# Sequence changes in a nanobody designed against an OmpA-like domain

The starting design is a 112-residue nanobody (VHH) that sits with its CDR2 along a strand of its target, an OmpA-like domain-containing protein. The structures and binding effects described here, however plausible, are computed predictions and not measurements.

Target sequence: MPLLDKIAISISRYANTLRIEGHTDNVAINSPAFPSNWELSTARANSIVHYLIEKHGFKGAKLSVTGYAEYRPIADNASEAGRKLNRRVDIVMLSRKGAQGEALKFDGE

Starting design: EVQLVESGGGLVQAGGSLRLSCVASGITVEKSLLAWYRQPPGNERDWVATIYDNILVYADSVKGRFTVSRDNAKNTLYLQMNSLEPEDTATYYCWDYKNNIWGQGTLVTVSS

This is the structural model for those sequences.
């Protein structure tokens, strides 16, 4: 896992906070540990959070976890190649200022 | 010899989409740590996104609009760019971490 360590080190240079997003393919799961793809996707993201904290000393206050189940695919779930791409973790490096993200607007005046 | 060749850049209106390709030789994209960078005119090269195995890392400015993927059979890395803004105007490069090799870049120009 030397390359995963390199990712963690590179991440530590850029971000004040990280959002860790877990994803699945569309194959249904129902087990005692993972009743649905919601639980599986969240657990996948949690594993990355634990790795970052335990091995690389990331501060928990700068991490957040989101699971998306199968509902944010990046590839076609009809093929095994597409499902493999969807079984993933996305890491979003959030700016301290939020300058690269747009704030939600709820008041359209 | 490791070689990366980007393509797919061009002129596009704001709100439009482009898909960039990076065809690799001398490495296997499936087993590589690869990244997209961009260099806006007159500015430094900025990191955009990284892929290794099943982990994708995005800069906040592009998340939700840009998606990295790969086609292992074609040994090709992709950057799908949607909802393009004038601030996305740059030369886009793919980069291989292990060999520290850059492609020649592909220019994306987003007009208002």

Numbering is sequential along each chain and follows no antibody scheme. Binder residues Asn54, Leu56, Tyr58 and Asp60 pair backbone to backbone with the target strand at Val89, Ile91 and Met93. Beside this pairing, binder Leu33, Tyr52, Ile55 and Tyr97 cover a helical patch formed by target Leu3, Leu4, Lys6 and Ile7, while binder Glu30 makes a salt bridge with target Lys84. Each trial changes the best design so far, called the baseline, and is compared with it.

(1) One would expect the Y58W variant to bind more tightly than the starting design. Like the tyrosine, Trp58 in CDR2 rests against target Asp90 and pairs with the backbone of Ile91 and Met93. Binder Lys63 also gains packing against Asp90. The larger ring may cover the strand more fully, although the contacts at position 58 do not themselves explain the gain. Y58W is carried forward.

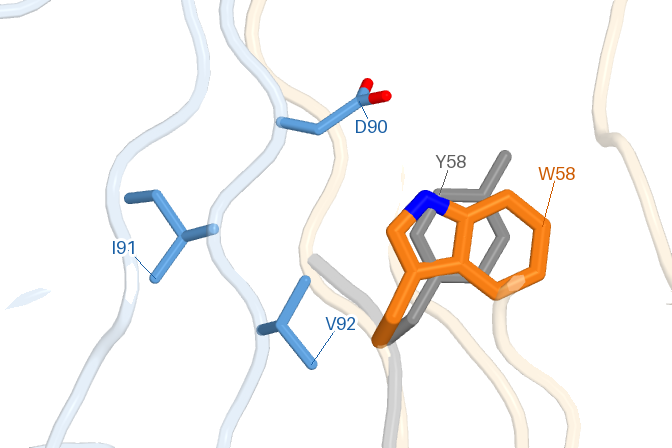
Y58W beside target Asp90, Ile91 and Val92, with the old side chain in gray, the new one in orange and target residues in blue. Each close-up shows one of several predicted models, with close polar atoms joined by dashes; the description keeps to bonds found in a majority of the models.

(2) If Y52L is introduced, binding is predicted to stay about the same. Tyrosine and leucine at this CDR2 position both lie against target Leu3 and Ile7, suggesting that the helical patch needs neither the aromatic ring nor its hydroxyl. The baseline keeps Tyr52.

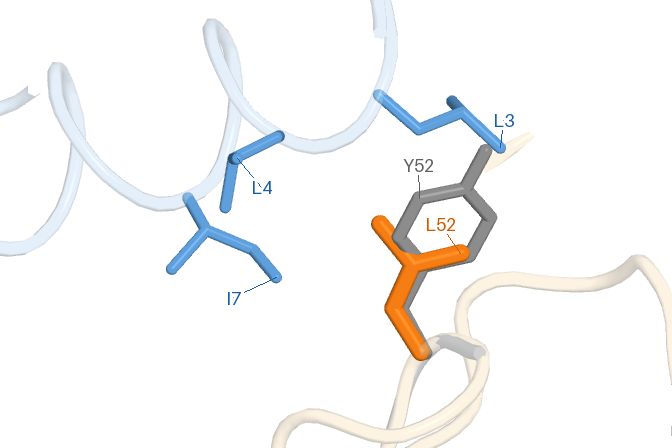
Y52L beside target Leu3, Leu4 and Ile7.

(3) The predicted outcome of L56H with K98Q is a gain in binding. In CDR2, Leu56 lies against target Arg88 and Asp90, whereas His56 hydrogen-bonds to Asp90 and preserves the backbone pairing. In CDR3, Lys98 has no lasting contact, but Gln98 reaches target Leu3. Histidine plausibly suits this charged face of the strand, though either change could account for the gain. Both are carried forward.

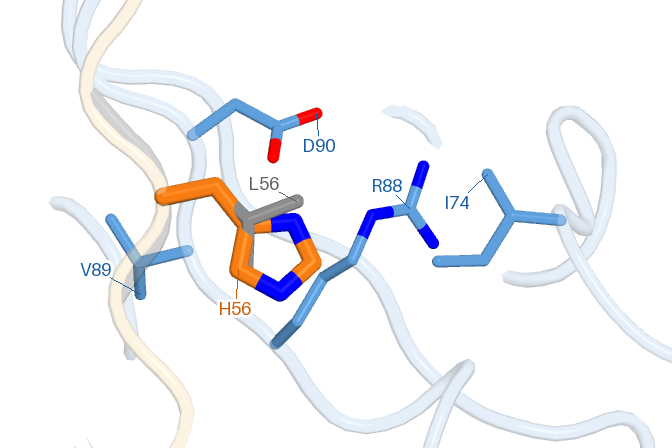
L56H beside target Ile74, Arg88, Val89 and Asp90.

(4) In this model, V57H with Y97K appears to leave the binder far worse at binding. In the baseline, Val57 in CDR2 meets target Ile91 and Met93, and Tyr97 in CDR3 meets target Leu3 and Lys6. The variant cannot be placed reliably, so its contacts are unknown. A polar ring among hydrophobic residues and a positive charge near Lys6 could each be costly. Neither change is kept.

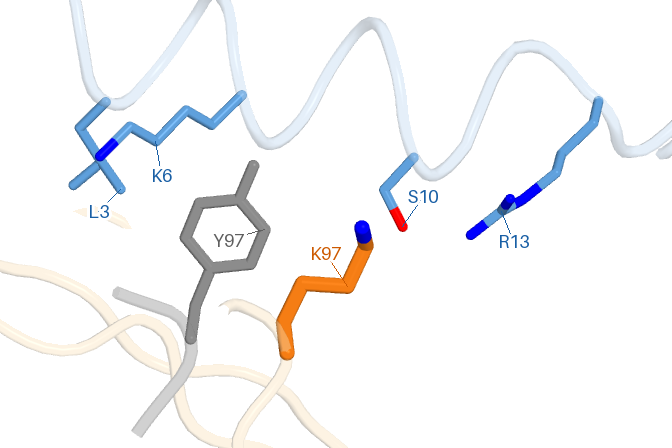
Y97K beside target Leu3, Lys6, Ser10 and Arg13.

(5) Relative to the baseline, Y52I with V57E is predicted to bind far worse. Tyr52 normally covers target Leu3, Leu4 and Ile7, but no dependable arrangement emerges for the variant. Burying a carboxylate where Val57 meets target Ile91 and Met93 is a likely penalty, although the branched isoleucine may contribute. The baseline stands.

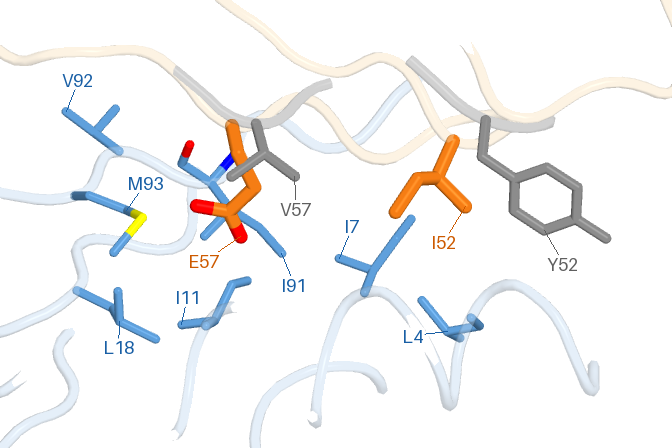
Y52I and V57E, with the variant superimposed on the earlier design's pose, beside target Leu4, Ile7, Ile11, Leu18, Ile91, Val92 and Met93.

(6) One would expect Y52D with H56L to bind much more weakly than the baseline. The variant's position on the target is uncertain. Leu56 cannot make the histidine's side-chain hydrogen bond to target Asp90, though the starting design accommodates it. A charged Asp52 facing target Leu3, Leu4 and Ile7 may be the greater problem, but the trial does not separate the two. Both are discarded.

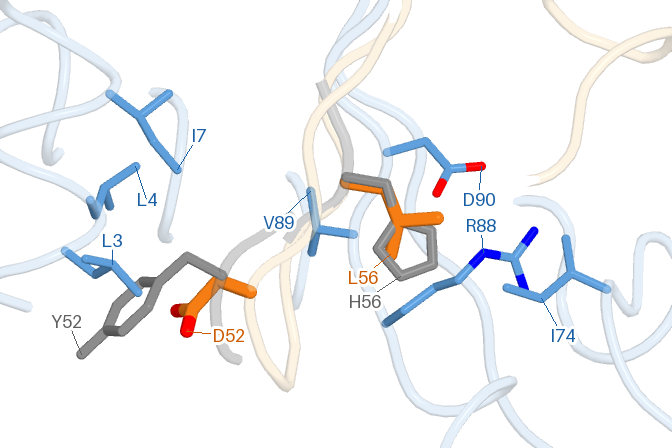
H56L and Y52D beside target Leu3, Leu4, Ile7, Ile74, Arg88, Val89 and Asp90.

(7) If L33V and Y97T are introduced, binding is predicted to weaken. Val33 in CDR1 still reaches target Leu3 and Ile7, as the leucine does, but Thr97 loses the tyrosine's hold on target Leu3 and Lys6. The smaller side chains probably leave the helix less well covered. The baseline is retained.

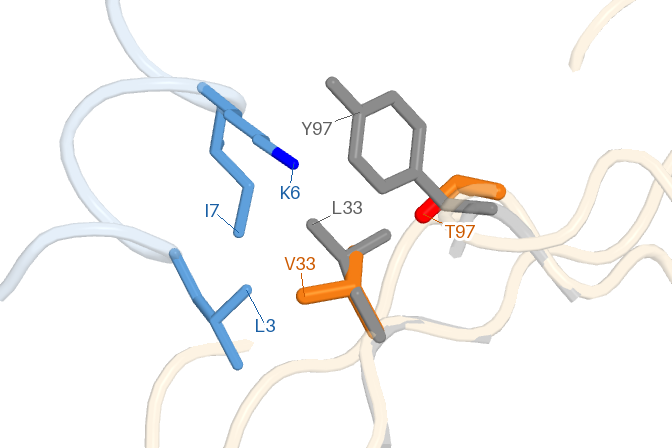
L33V and Y97T beside target Leu3, Lys6 and Ile7.

(8) The computed outcome of L33Y with V57L is a large loss of binding. Tyr33 keeps contact with target Ile7 but loses Leu3, while Leu57 keeps target Ile91 and trades Met93 for Ile7. Binder Tyr97 and Gln98 also come away from target Leu3, and binder Tyr52 from target Leu4. The added bulk may prevent the helix from seating closely. Neither change is kept.

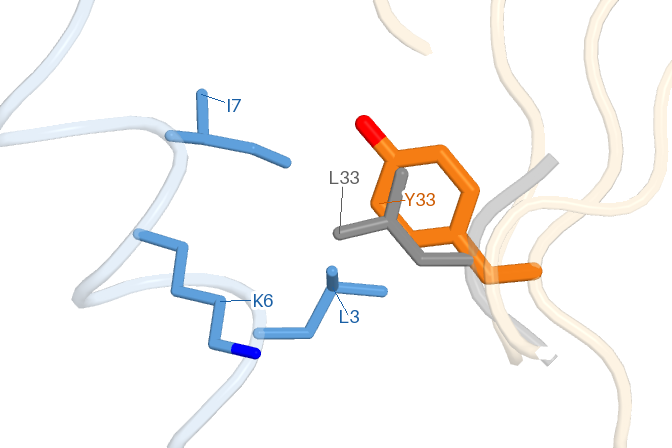
L33Y beside target Leu3, Lys6 and Ile7.

(9) In this model, Y52L with I55F appears to make binding much worse. Leu52 retains target Leu3 and Ile7 but loses Leu4. In CDR2, Phe55 still meets target Leu4 but shifts from Ile91 to Ile48 and Val89. Since Y52L alone is neutral on an earlier baseline, a poor fit of the phenyl ring between helix and strand is the likelier cause. The baseline stands.

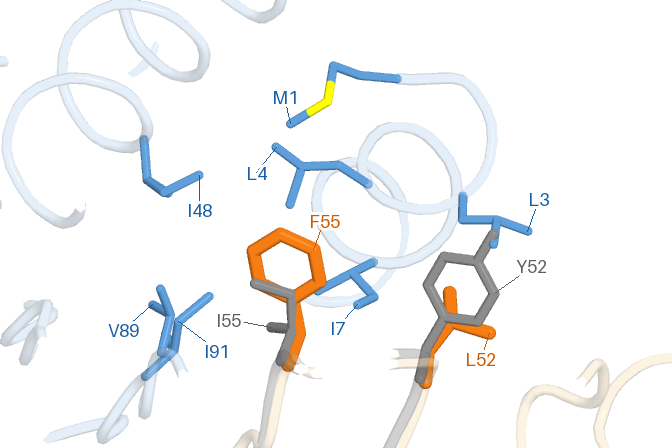
I55F and Y52L beside target Met1, Leu3, Leu4, Ile7, Ile48, Val89 and Ile91.

(10) Relative to the baseline, Y52L with D53G is predicted to bind better. Leu52 covers target Leu3, Leu4 and Ile7 as the tyrosine does, and neither Asp53 nor Gly53 makes a persistent contact. Binder Asn54 gains hydrogen bonds to the backbone of target Lys84 and Arg87, and framework Arg70 reaches target Leu85, while binder Ile55 loses target Ile91. Given trial 2, glycine may help by letting CDR2 turn more freely, though it is not tested alone. Both changes are carried forward.

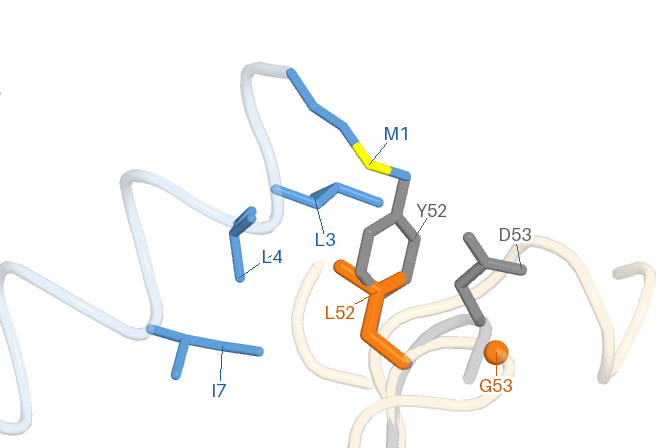
Y52L and D53G beside target Met1, Leu3, Leu4 and Ile7.

(11) One would expect N54G with W58Y to bind far more weakly than the baseline. Gly54 still pairs with target Val89 but gives up the asparagine's contacts with Lys84, Arg87 and Arg88. Tyr58 keeps the tryptophan's partners, yet reverses the favorable change of trial 1. Elsewhere, binder Leu52 loses target Leu4, while binder His56 gains packing with target Asp90 and binder Asp60 pairs with target Met93. Both changes may contribute, and neither is kept.

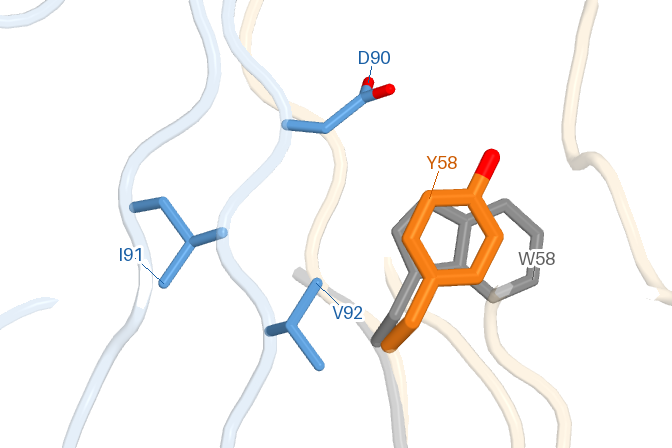
W58Y beside target Asp90, Ile91 and Val92.

(12) If N54S is introduced, predicted binding stays about the same. Ser54 lacks the asparagine's hydrogen bonds to the backbone of target Lys84 and Arg87, but still lies against Arg88 and pairs with Val89. The lost bonds therefore seem dispensable, which cautions against crediting them for the gain in trial 10. Asn54 stays.

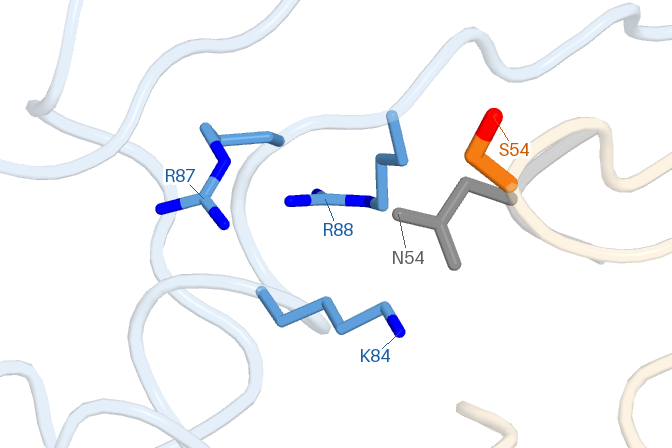
N54S beside target Lys84, Arg87 and Arg88.

(13) The predicted outcome of L52F with N54W is a loss of binding. Phe52 keeps target Leu3 and Ile7 but loses Leu4. Trp54 leaves target Lys84, Arg87 and Arg88 to lie against Ile48 and Val89. Binder Thr50 loses target Ile7, while binder Ile55 regains target Ile91. The larger rings may disturb the fit of CDR2, and both are discarded.

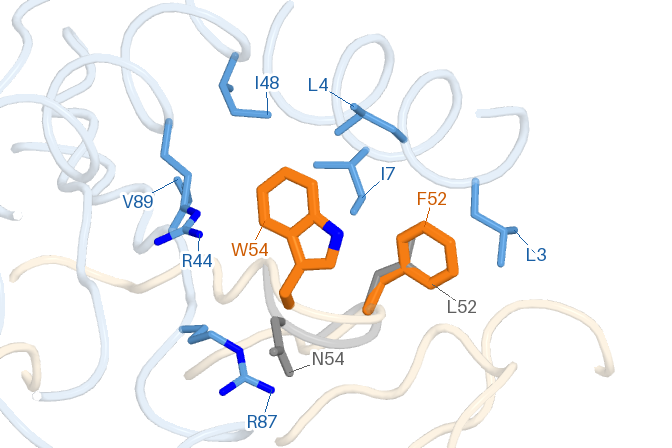
N54W and L52F beside target Leu3, Leu4, Ile7, Arg44, Ile48, Arg87 and Val89.

(14) In this model, L52V with H56L appears to leave binding far weaker. The shorter Val52 no longer reaches target Leu4, and Leu56 touches target Asp90 without hydrogen-bonding to it. Binder Asn54 loses its bonds to target Lys84 and Arg87, as does binder Asp60 to target Ser95. New packing of binder Ile55 against target Ile48, Val89 and Ile91 apparently does not compensate. The baseline is retained.

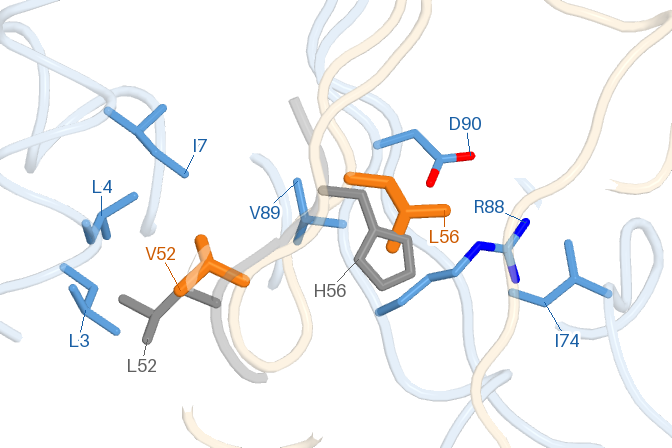
H56L and L52V beside target Leu3, Leu4, Ile7, Ile74, Arg88, Val89 and Asp90.

(15) Relative to the baseline, L52F with I55V is expected to bind far worse. Phe52 keeps the leucine's partners, but Val55 meets target Ile91 instead of Leu4. Binder Asn54 loses its bond to target Lys84 and binder Arg70 leaves target Leu85, although binder Asp60 gains pairing with target Met93. Redistributing bulk between positions 52 and 55 may shift the loop. Neither change is kept.

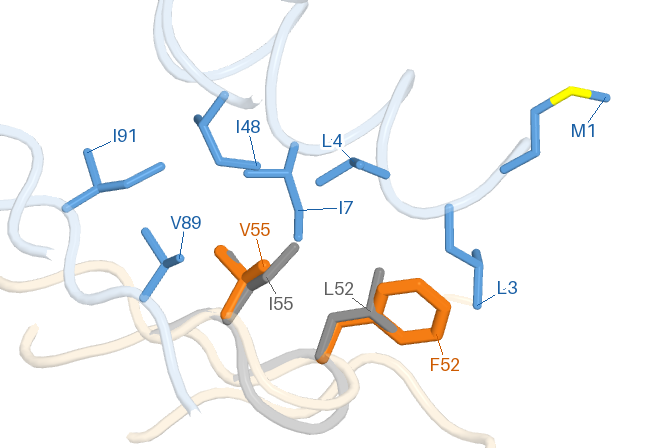
L52F and I55V beside target Met1, Leu3, Leu4, Ile7, Ile48, Val89 and Ile91.

(16) One would expect E30D with L33Q, both in CDR1, to weaken binding greatly. Asp30 loses the salt bridge to target Lys84, probably because it is shorter. Where Leu33 covers target Leu3 and Ile7, the polar Gln33 only grazes Lys6, Ile7 and Ser10. Binder Leu52 loses target Leu4 and binder Asn54 its bonds to target Lys84 and Arg87, despite some new packing by binder Ile55 and Val57. The baseline stands.

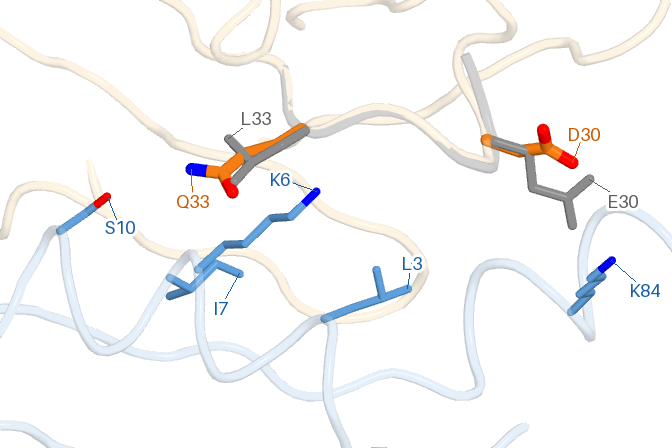
L33Q and E30D beside target Leu3, Lys6, Ile7, Ser10 and Lys84.

(17) If N54K is introduced, binding is predicted to weaken. Lys54 retains only the backbone pairing with target Val89. Serine gives up the same hydrogen bonds to target Lys84 and Arg87 without penalty, so the likelier causes are lost packing against target Arg88 and a positive charge among these basic residues. Asn54 stays.

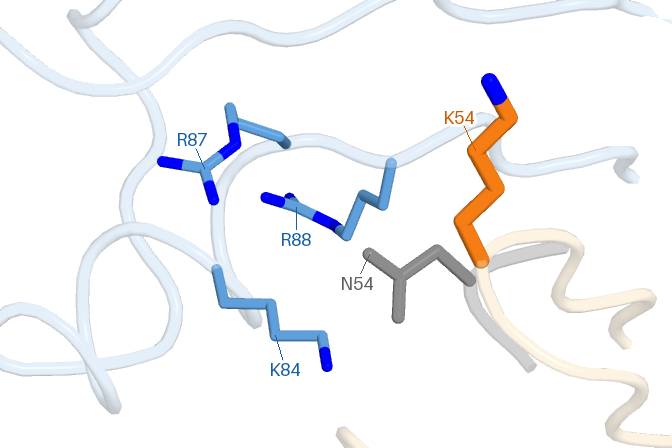
N54K beside target Lys84, Arg87 and Arg88.

(18) The computed outcome of L33P with W58E is a large loss of binding. The model finds no convincing placement for the variant. Proline could distort the binder backbone and remove the leucine's packing against target Leu3 and Ile7, while glutamate would replace the ring beside target Asp90 with a like charge. Either could be responsible, and both are discarded.

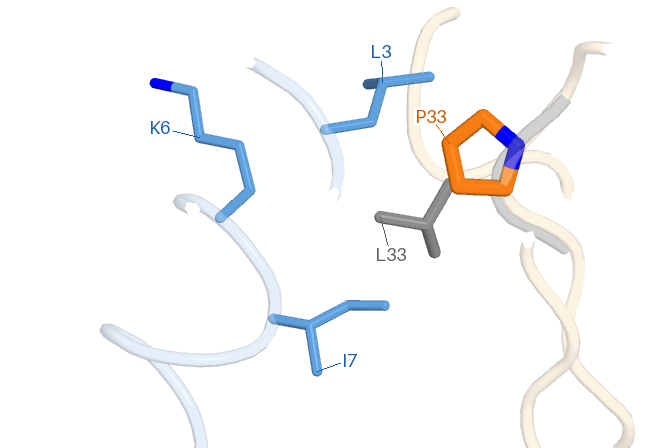
L33P, with the variant superimposed on the earlier design's pose, beside target Leu3, Lys6 and Ile7.

(19) In this model, T50F with L52I appears to leave the binder much worse at binding. Phe50 in CDR2 meets target Ile7 as the threonine does, while Ile52 keeps target Leu4 and Ile7 but loses Leu3. Binder Val57 leaves target Met93 and binder Asn54 loses its bonds to target Lys84 and Arg87, though binder Ile55 regains target Ile91. Crowding near the helix may displace CDR2. The baseline is retained.

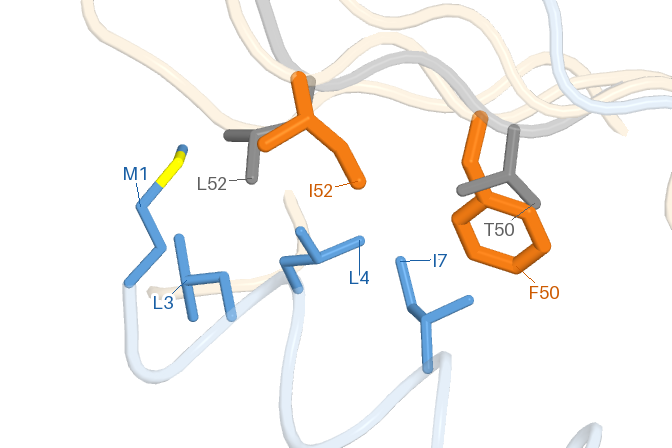
L52I and T50F beside target Met1, Leu3, Leu4 and Ile7.

The best design overall is that of trial 10, which carries Y52L, D53G, L56H, Y58W and K98Q. It is predicted to bind far better than the starting design, and its interface is modelled with confidence, although binder Arg70 sits close to the like charge of target Lys84.

Final design: EVQLVESGGGLVQAGGSLRLSCVASGITVEKSLLAWYRQPPGNERDWVATILGNIHVWADSVKGRFTVSRDNAKNTLYLQMNSLEPEDTATYYCWDYQNNIWGQGTLVTVSS

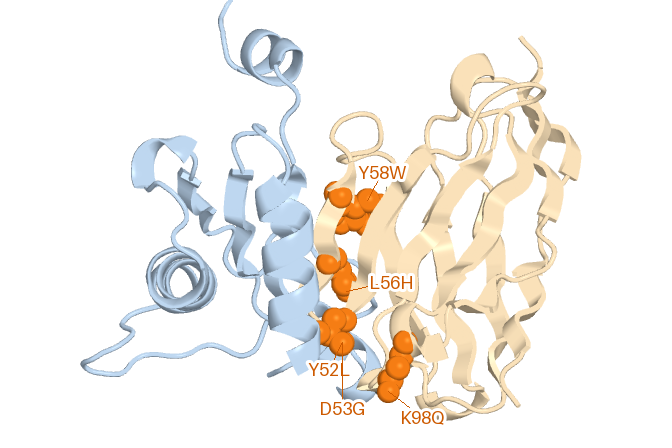
The final complex, with the target in pale blue, the binder in pale orange and side chains that differ from the start as orange spheres.

The predictions favor a binder whose CDR2 backbone pairs with target Val89, Ile91 and Met93 through positions 54, 56 and 58, with side chains matched to each face of that strand. On the charged face, around target Asp90, they favor tryptophan at 58 and probably a hydrogen-bonding histidine at 56. A small polar residue, asparagine or serine, suits position 54 beside target Arg88, and glycine at 53 may help the loop settle. On the hydrophobic face and the adjoining helix, they favor moderate size: leucine at 33, leucine or tyrosine at 52, isoleucine at 55 and valine at 57. Binder Thr50 and Tyr97 complete the cover of the helix, and binder Glu30 reaches target Lys84.

The predictions disfavor polar or charged residues against the hydrophobic patch, lysine at 54, an acid at 58, proline at 33, aromatic bulk at 33, 50, 54 or 55, and shorter side chains at 30, 55 or 97. Most of these cautions come from paired changes, so they are less certain for any one position than for the pair.